The target is a HAMP domain-containing sensor histidine kinase from Bacteroides sp.

Target sequence: VHRGLDIIRTQGERLMEFTESFRHLSYLPPPDKRLFSLSGLLENLYELLQGDMQVRAISFSIRSAPSSIFLLGDENQFSQVLLNLLKNAMQALEGRAQGSIRVSLQQTTDRILIEIANNGPAILPEMQEKIFVPFFTTKTEGSGIGLSLCRQILRLHKGHLFVKESSSEQTVFCIELPLEEYGSEERANVP

Starting binder sequence: MSGYSPPVRALLAIVRVGFVLMRGESESEIRELISNTNRILDAAAAGRPLENAAESQQFIYDLYAAMTPEEREDVRREFRRMAEEALR

A model of the two together, with the target as the first chain:
Amino acid sequence: VHRGLDIIRTQGERLMEFTESFRHLSYLPPPDKRLFSLSGLLENLYELLQGDMQVRAISFSIRSAPSSIFLLGDENQFSQVLLNLLKNAMQALEGRAQGSIRVSLQQTTDRILIEIANNGPAILPEMQEKIFVPFFTTKTEGSGIGLSLCRQILRLHKGHLFVKESSSEQTVFCIELPLEEYGSEERANVP
Amino acid sequence: MSGYSPPVRALLAIVRVGFVLMRGESESEIRELISNTNRILDAAAAGRPLENAAESQQFIYDLYAAMTPEEREDVRREFRRMAEEALR
């Protein structure tokens, strides 16, 4: 058996899987906005990731003010955003003995703020915007488009994704969403 | 355009997604995408391995590195067209 043939077959399977992840980008319709529990979504994502976090010795916490926050948005698209950002935080902590990830949810009168902080290596100031551009060279194991996809999904929800802070002590990714903009931005287009 | 070889089409599909993801972004960020993509193609042409490559970067690299000179020219020409259109 030629192992070269097996490698080519495996690479073809990976290319097909990679291409399939792109199909949603080509057919990214306006979000299907529903009211959902942001706090509940994050708890579910932690349940999914907690085994990996324990193996890597990563401490995790969620703080929310108020304790229950609901978001008008496409829950599946937000799940993808939050999962990508959490995985990005875990990757930044690769090899760190005392890694931590802290999620902060805050609702004000006119917006929702979601902050995901990790105590991994700082991102150089000149790189803090470049990491949102596809195909940027980085120390990640993902597809290389995860942050740009997150930013595009959030743009469809009239939100923003940015690096709020990055220093030797922590890096904070921030999602900012207008509270009432989702309900008032429906298109008049009918299927 | 549909006359391109399969590896050219696969590479261009990945590159096209990059431009879709930059829809609505600044000219400066679009130029950064173009620069990122060119760096990968240049490395592949020169046989310089990528360091810490993400999956999309490695697919672009591997596809381009295995191409004939004619296929590489097809990629560069179509990529230039996409870039010019994105910056218009």

All structures and binding outcomes here are computer predictions, not measurements.

The first trial mutates the starting binder, the initial parent, with G18L and N36W. In predicted binding, the variant falls far short of the parent. It has no reliable bound structure. In the parent, G18 of helix 1 grazes target P134 and F135, while N36 of helix 2 hydrogen-bonds to the P134 backbone and rests against F135. Both mutations add bulk here, so crowding is a plausible cause.

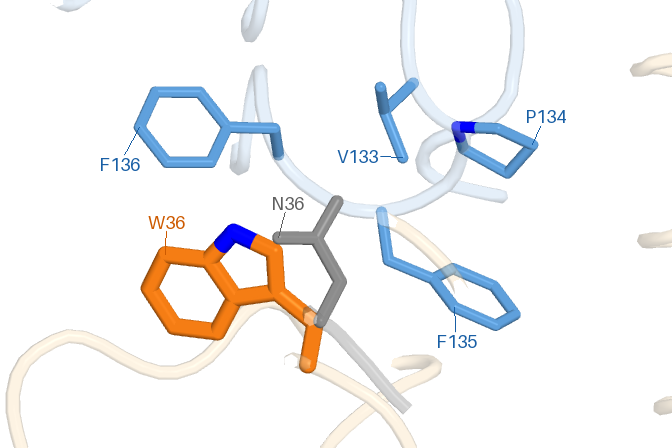
N36W beside target V133, P134, F135 and F136, with the old side chain gray, the new one orange and target residues blue. Here and below, any dashes link polar atoms that lie close in one sampled model; the text follows the consensus of the predictions, so the two can differ.

Trial 2 combines V17L, L21F, E29W and A53N, and is a large predicted regression. Again the placement is uncertain. The parent's V17 lies against target F22 and L25, its L21 sits among target P134, I145, S148 and L149, and its E29 forms a salt bridge with target R151. Enlarging all three may overfill the interface, though no single mutation can be blamed.

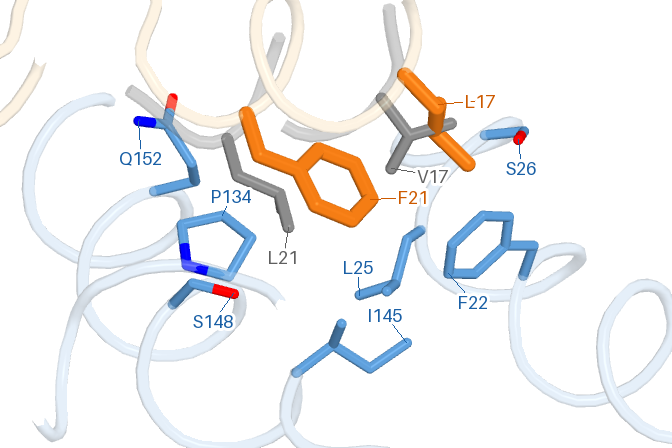
L21F and V17L with target F22, L25, P134, I145 and S148.

With L21I, E29K and Q57L, the binder is expected to bind about as strongly as the parent, which is retained. I21 keeps the leucine's partners except target L149. K29 replaces the salt bridge with a like charge near target R151. In helix 3, L57 gives up hydrogen bonds to target F135 and T137 but lies against both and G144. Either these polar interactions matter little, or new nonpolar contacts offset their loss.

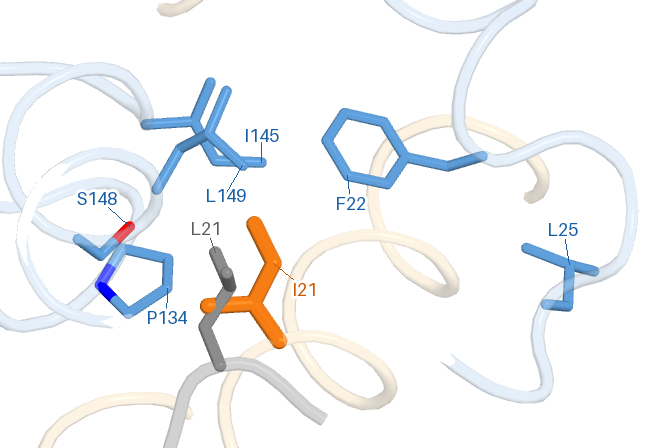
L21I among target P134, I145, S148 and L149.

In trial 4, V17A, E55G and S56P weaken predicted binding. The smaller A17 no longer reaches target L25. G55 loses both contact with target F18 and a backbone hydrogen bond to target G142, and P56, which has no backbone NH to donate, loses the serine's hydrogen bonds to target S143. Binder N36 also lets go of target P134 and F135. The loss may be spread over all these sites.

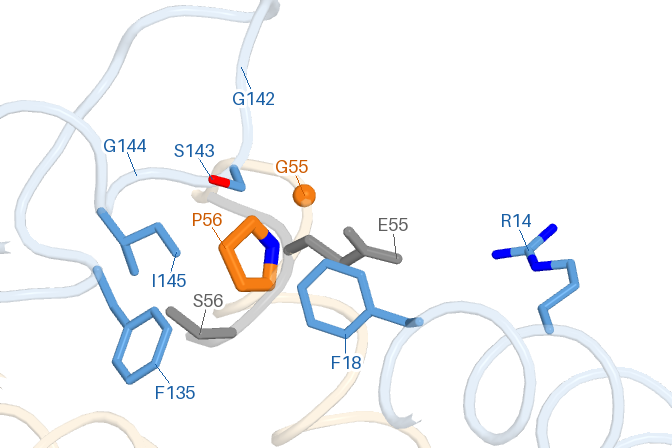
S56P and E55G near target F18, F135, G142 and S143.

G24V and E29D, in trial 5, make the modelled binder stick less tightly. V24, in a binder loop, gains contact with target R155. The shorter D29 loses the salt bridge to target R151 while staying near the like charge of target E129. Trial 3 lost that bridge without net cost, so it is an incomplete explanation; replacing a flexible loop glycine with valine may also strain the backbone.

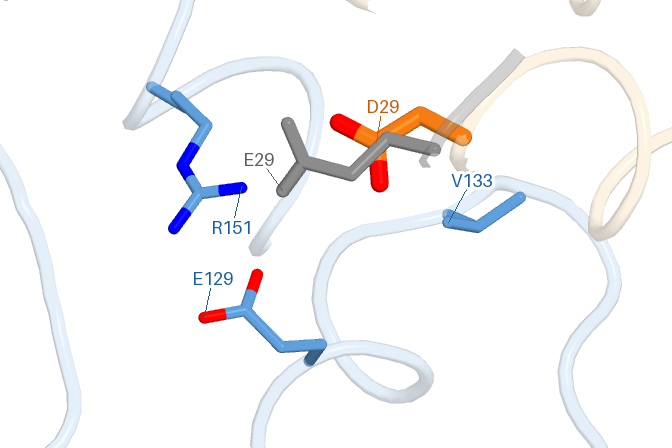
E29D with target E129, V133 and R151.

Trial 6 brings A10R, L21I, E32L and S56R, with severe impairment the probable result. No dependable complex emerges. L21I was tolerated in trial 3, which casts suspicion on the others. The parent's small S56 fits against target F18 and F135 while bonding to S143, and a long, charged arginine seems ill suited to that space.

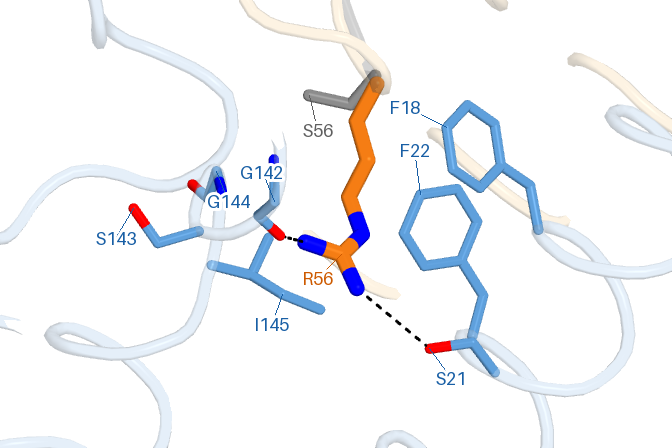
S56R with target F18, F22, S143 and I145.

The variant of trial 7, carrying V17L, M22Q and L33R, greatly underperforms the parent in predicted binding. Its position on the target is unresolved. In the parent, M22 covers target V133 and P134, and L33 covers target P134 and F135. Polar or charged replacements would be costly to bury against these nonpolar residues, although the larger L17 may contribute too.

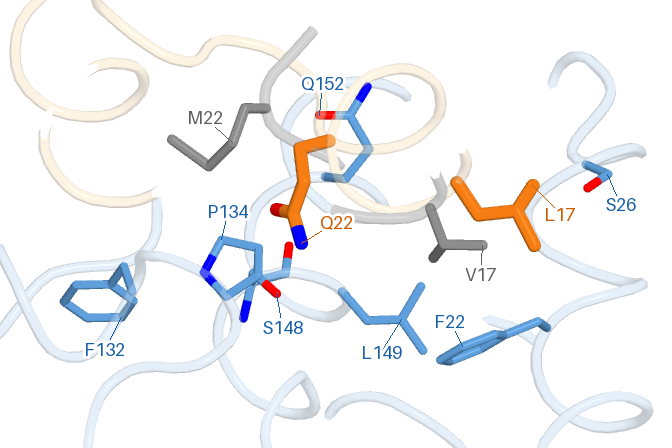
V17L and M22Q, laid onto the earlier design's pose, with target F22, S26, P134 and L149.

Trial 8, V15P with L21P, marks a steep computed decline. No credible binding arrangement remains. Both prolines fall in helix 1, where they would interrupt backbone hydrogen bonding, and one removes the leucine seated between target P134 and I145. The helix itself is probably compromised.

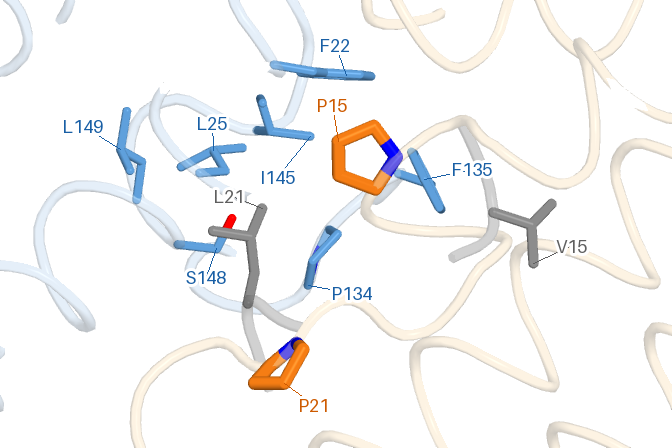
L21P and V15P, laid onto the earlier design's pose, with target P134, F135, I145 and L149.

Given V17W, E29Y, E32Y and E55H in trial 9, the binder appears in the prediction to bind far less strongly than the parent. Yet W17 extends its reach to target S26 and I145, Y29 hydrogen-bonds to target R151, and Y32 keeps contact with target K130 and V133. Meanwhile H55 loses target F18 and the bond to G142, and binder N36 releases target P134 and F135. The large rings may gain local contact at the expense of the overall fit.

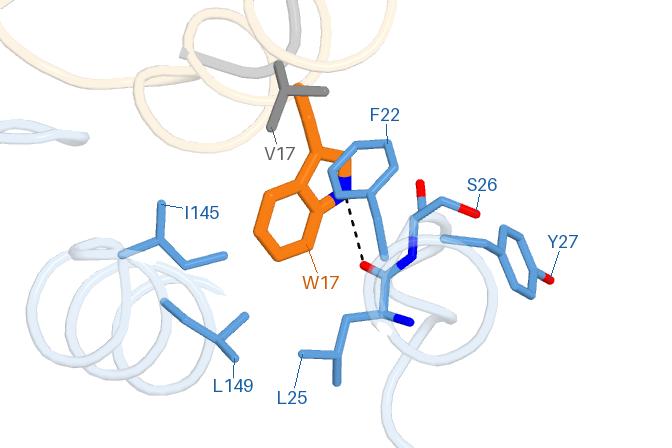
V17W with target F22, L25, S26 and I145.

In trial 10, R23Y, E32S, A54L and E55D reduce predicted binding. Y23 remains peripheral, and L54, in the loop before helix 3, finds target F136. However, the shorter S32 loses target K130 and V133, D55 loses target F18 and G142, and binder N36 again disengages. The new leucine contact apparently cannot make up for these losses.

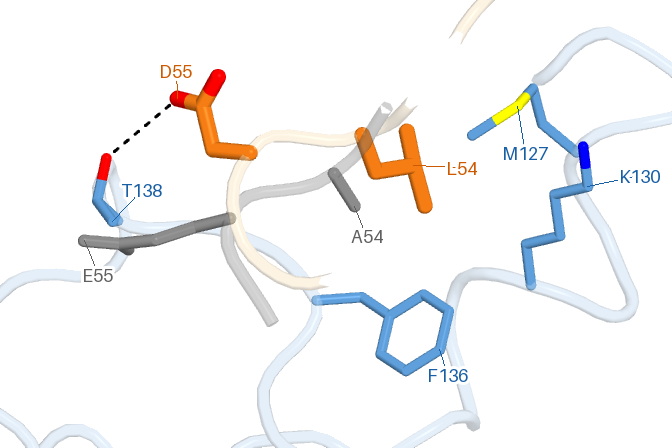
A54L and E55D, with the old binder laid onto the new pose, near target K130, F136 and T138.

R23E, E25Q and F59M, tested in trial 11, tighten the binder's predicted hold, and this variant becomes the parent. E23 makes a backbone hydrogen bond to target R155, while Q25 gives up a salt bridge to it. Removing a positive charge near that arginine may help. In helix 3, M59 keeps target R14 and F18 and adds L15, perhaps because a flexible chain follows this surface better than a ring. The individual contributions cannot be separated.

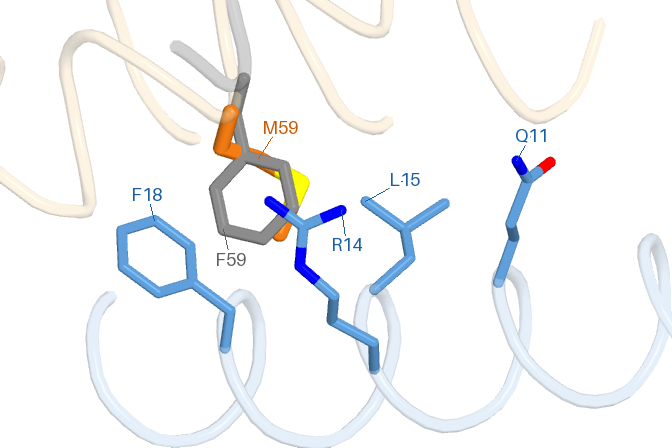
F59M with target R14, L15 and F18.

For I14K and E32L in trial 12, the prediction is a heavy loss. The parent's I14, in helix 1, nestles among target F18, F22 and F135, whereas K14 touches only F22. L32 keeps the glutamate's partners, and binder N36 shifts its hydrogen bond from target P134 to F135. A charge in the aromatic cluster is the likelier culprit.

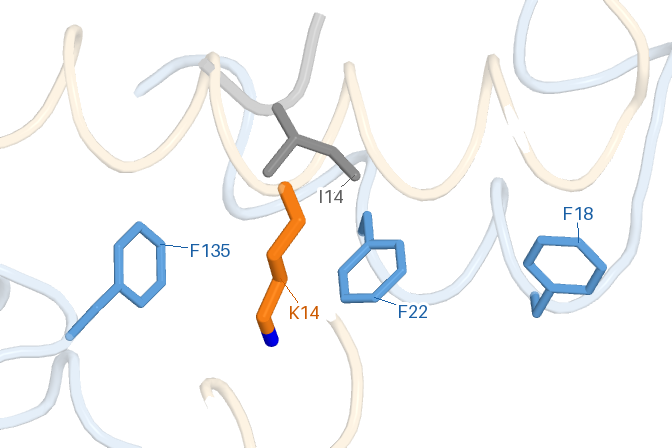
I14K with target F18, F22 and F135.

Trial 13's variant, with I14F, E51P, N52G and M59Q, trails the parent by a wide margin in modelled binding. F14 still meets the same target phenylalanines, so its contacts do not explain the drop. The polar Q59 loses target R14 and L15, and binder N36 again shifts its bond away from target P134. P51 and G52 make little contact but could reshape their loop.

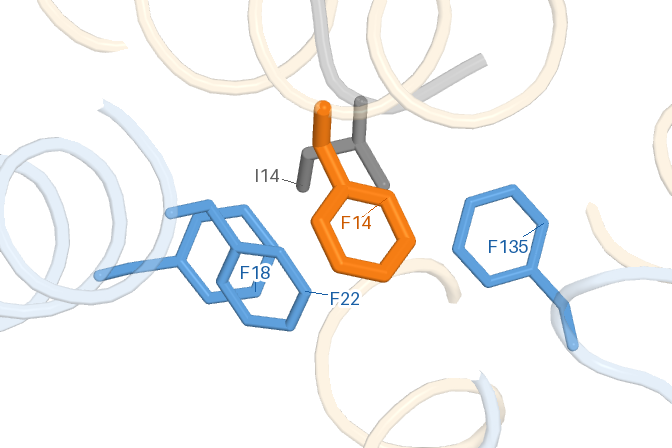
I14F with target F18, F22 and F135.

Trial 14 introduces I40S, S56T, D62T and L63I, another large predicted setback. S40 loses a glancing contact with target F135, and T62 loses a salt bridge to target R14, while I63 stays on target L15. T56 keeps only part of the serine's hydrogen bonding to target S143, and binder N36 detaches from target P134 and F135. Even an added methyl group at position 56 may disturb the fit, though it is not tested alone.

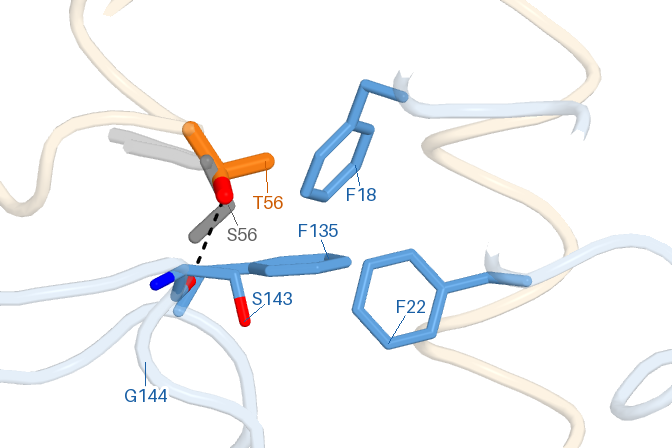
S56T with target F18, F135, S143 and G144.

With E23Q and E32N, trial 15 is expected to bind much less strongly than the parent. Q23 keeps its backbone hydrogen bond to target R155 and adds one to Q152. The short, polar N32 loses target K130 and only skims V133, while binder M22 loses target V133 and binder N36 loses target F135. Poorer coverage of this nonpolar loop may be responsible, as may the charge removed near target R155.

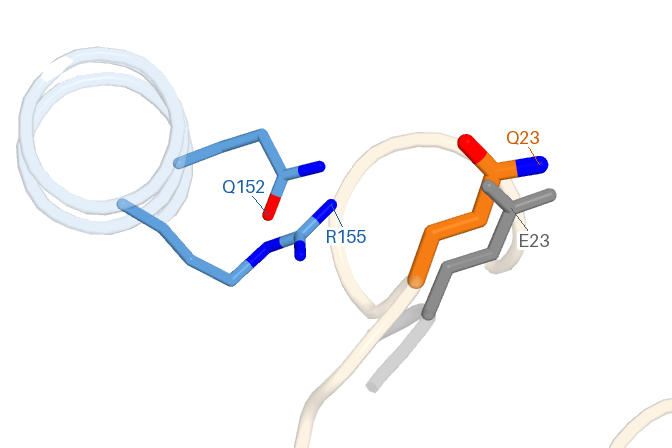
E23Q with target Q152 and R155.

In trial 16, I14Y and A54Y sharply weaken predicted binding. The variant has no trustworthy docked structure. Y14 would bring a ring and a hydroxyl into the target's phenylalanine cluster, and Y54 would put a large ring where alanine just brushes target K139 and E141 to G144. Either could obstruct a close approach.

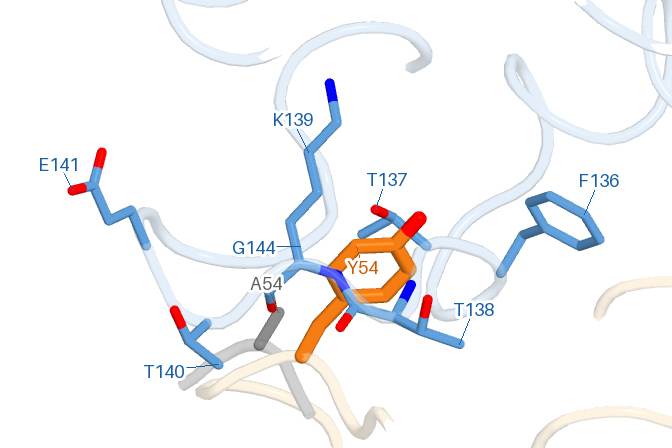
A54Y, laid onto the earlier design's pose, with target T137, K139, E141 and G144.

A13M and T37I, in trial 17, make the modelled binder stick more tightly, and both pass into the new parent. M13 in helix 1 reaches target T19, where alanine had no steady contact. I37 in helix 2 settles against target F135, which threonine only grazed. Both plausibly extend the nonpolar interface, with no existing contacts lost.

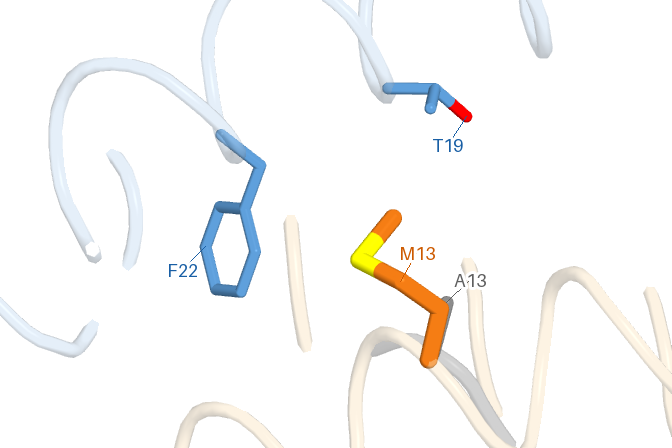
A13M with target T19 and F22.

Trial 18 combines I14L, E32M, R39E and D62A, a probable improvement in binding, and all are kept. L14 trades target F18 and F135 for T19 while retaining F22. M32 covers target E129 and V133, removing a negative charge near the former. E39 makes no steady contact, and A62 gives up the salt bridge to target R14. Binder V20 gains target S26 and L28, and binder M13 gains target R23, suggesting that helix 1 settles differently, though no one mutation can take the credit.

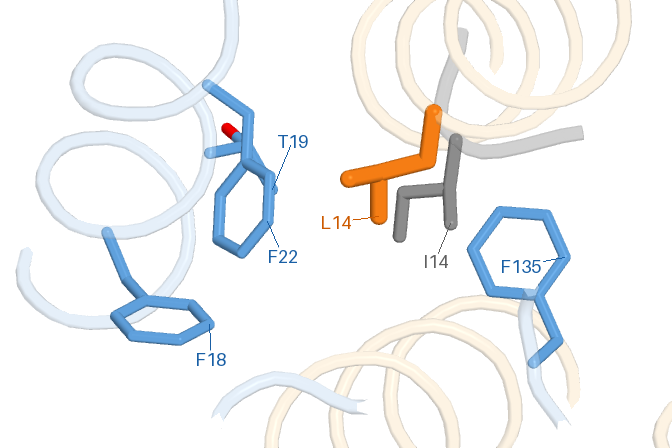
I14L with target F18, T19, F22 and F135.

This design is the overall best, with a confidently modelled interface and far better predicted binding than the start. It carries A13M, I14L, R23E, E25Q, E32M, T37I, R39E, F59M and D62A.

Final binder sequence: MSGYSPPVRALLMLVRVGFVLMEGQSESEIRMLISNINEILDAAAAGRPLENAAESQQMIYALYAAMTPEEREDVRREFRRMAEEALR

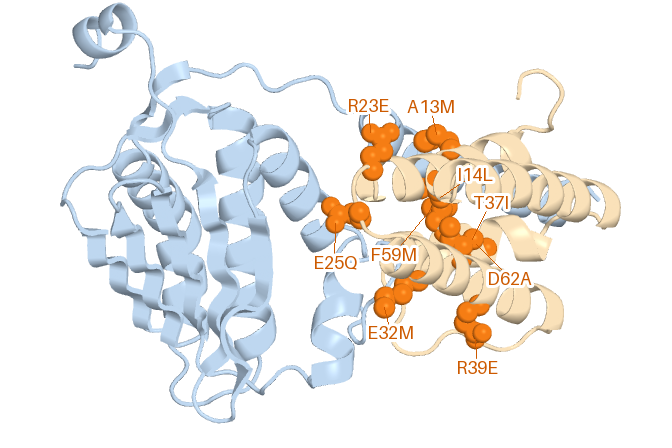
The final complex, with the target pale blue, the binder pale orange and side chains that differ from the start as orange spheres.

The predictions favor a binder that wraps target V133, P134 and F135 in nonpolar side chains: L21, M22, M32, L33, I37 and I60. Within this patch, binder N36 bonds to the target P134 backbone, a contact kept in every improvement and often lost in setbacks. Along the target helix from L15 to S26, they favor aliphatic or methionine side chains at binder positions 13, 14, 17, 20, 59 and 63. Binder E55 and a small serine at 56 hold the backbone of target G142 and S143. Salt bridges seem more negotiable, since those from binder positions 25 and 62 disappear in improved designs.

The predictions disfavor variants with charged or aromatic residues at binder position 14, polar replacements at 22 and 33, short polar residues at 32, prolines within helix 1, and added bulk at 17, 18, 36 or 56. Because every trial combines mutations, these preferences remain inferences about the individual positions.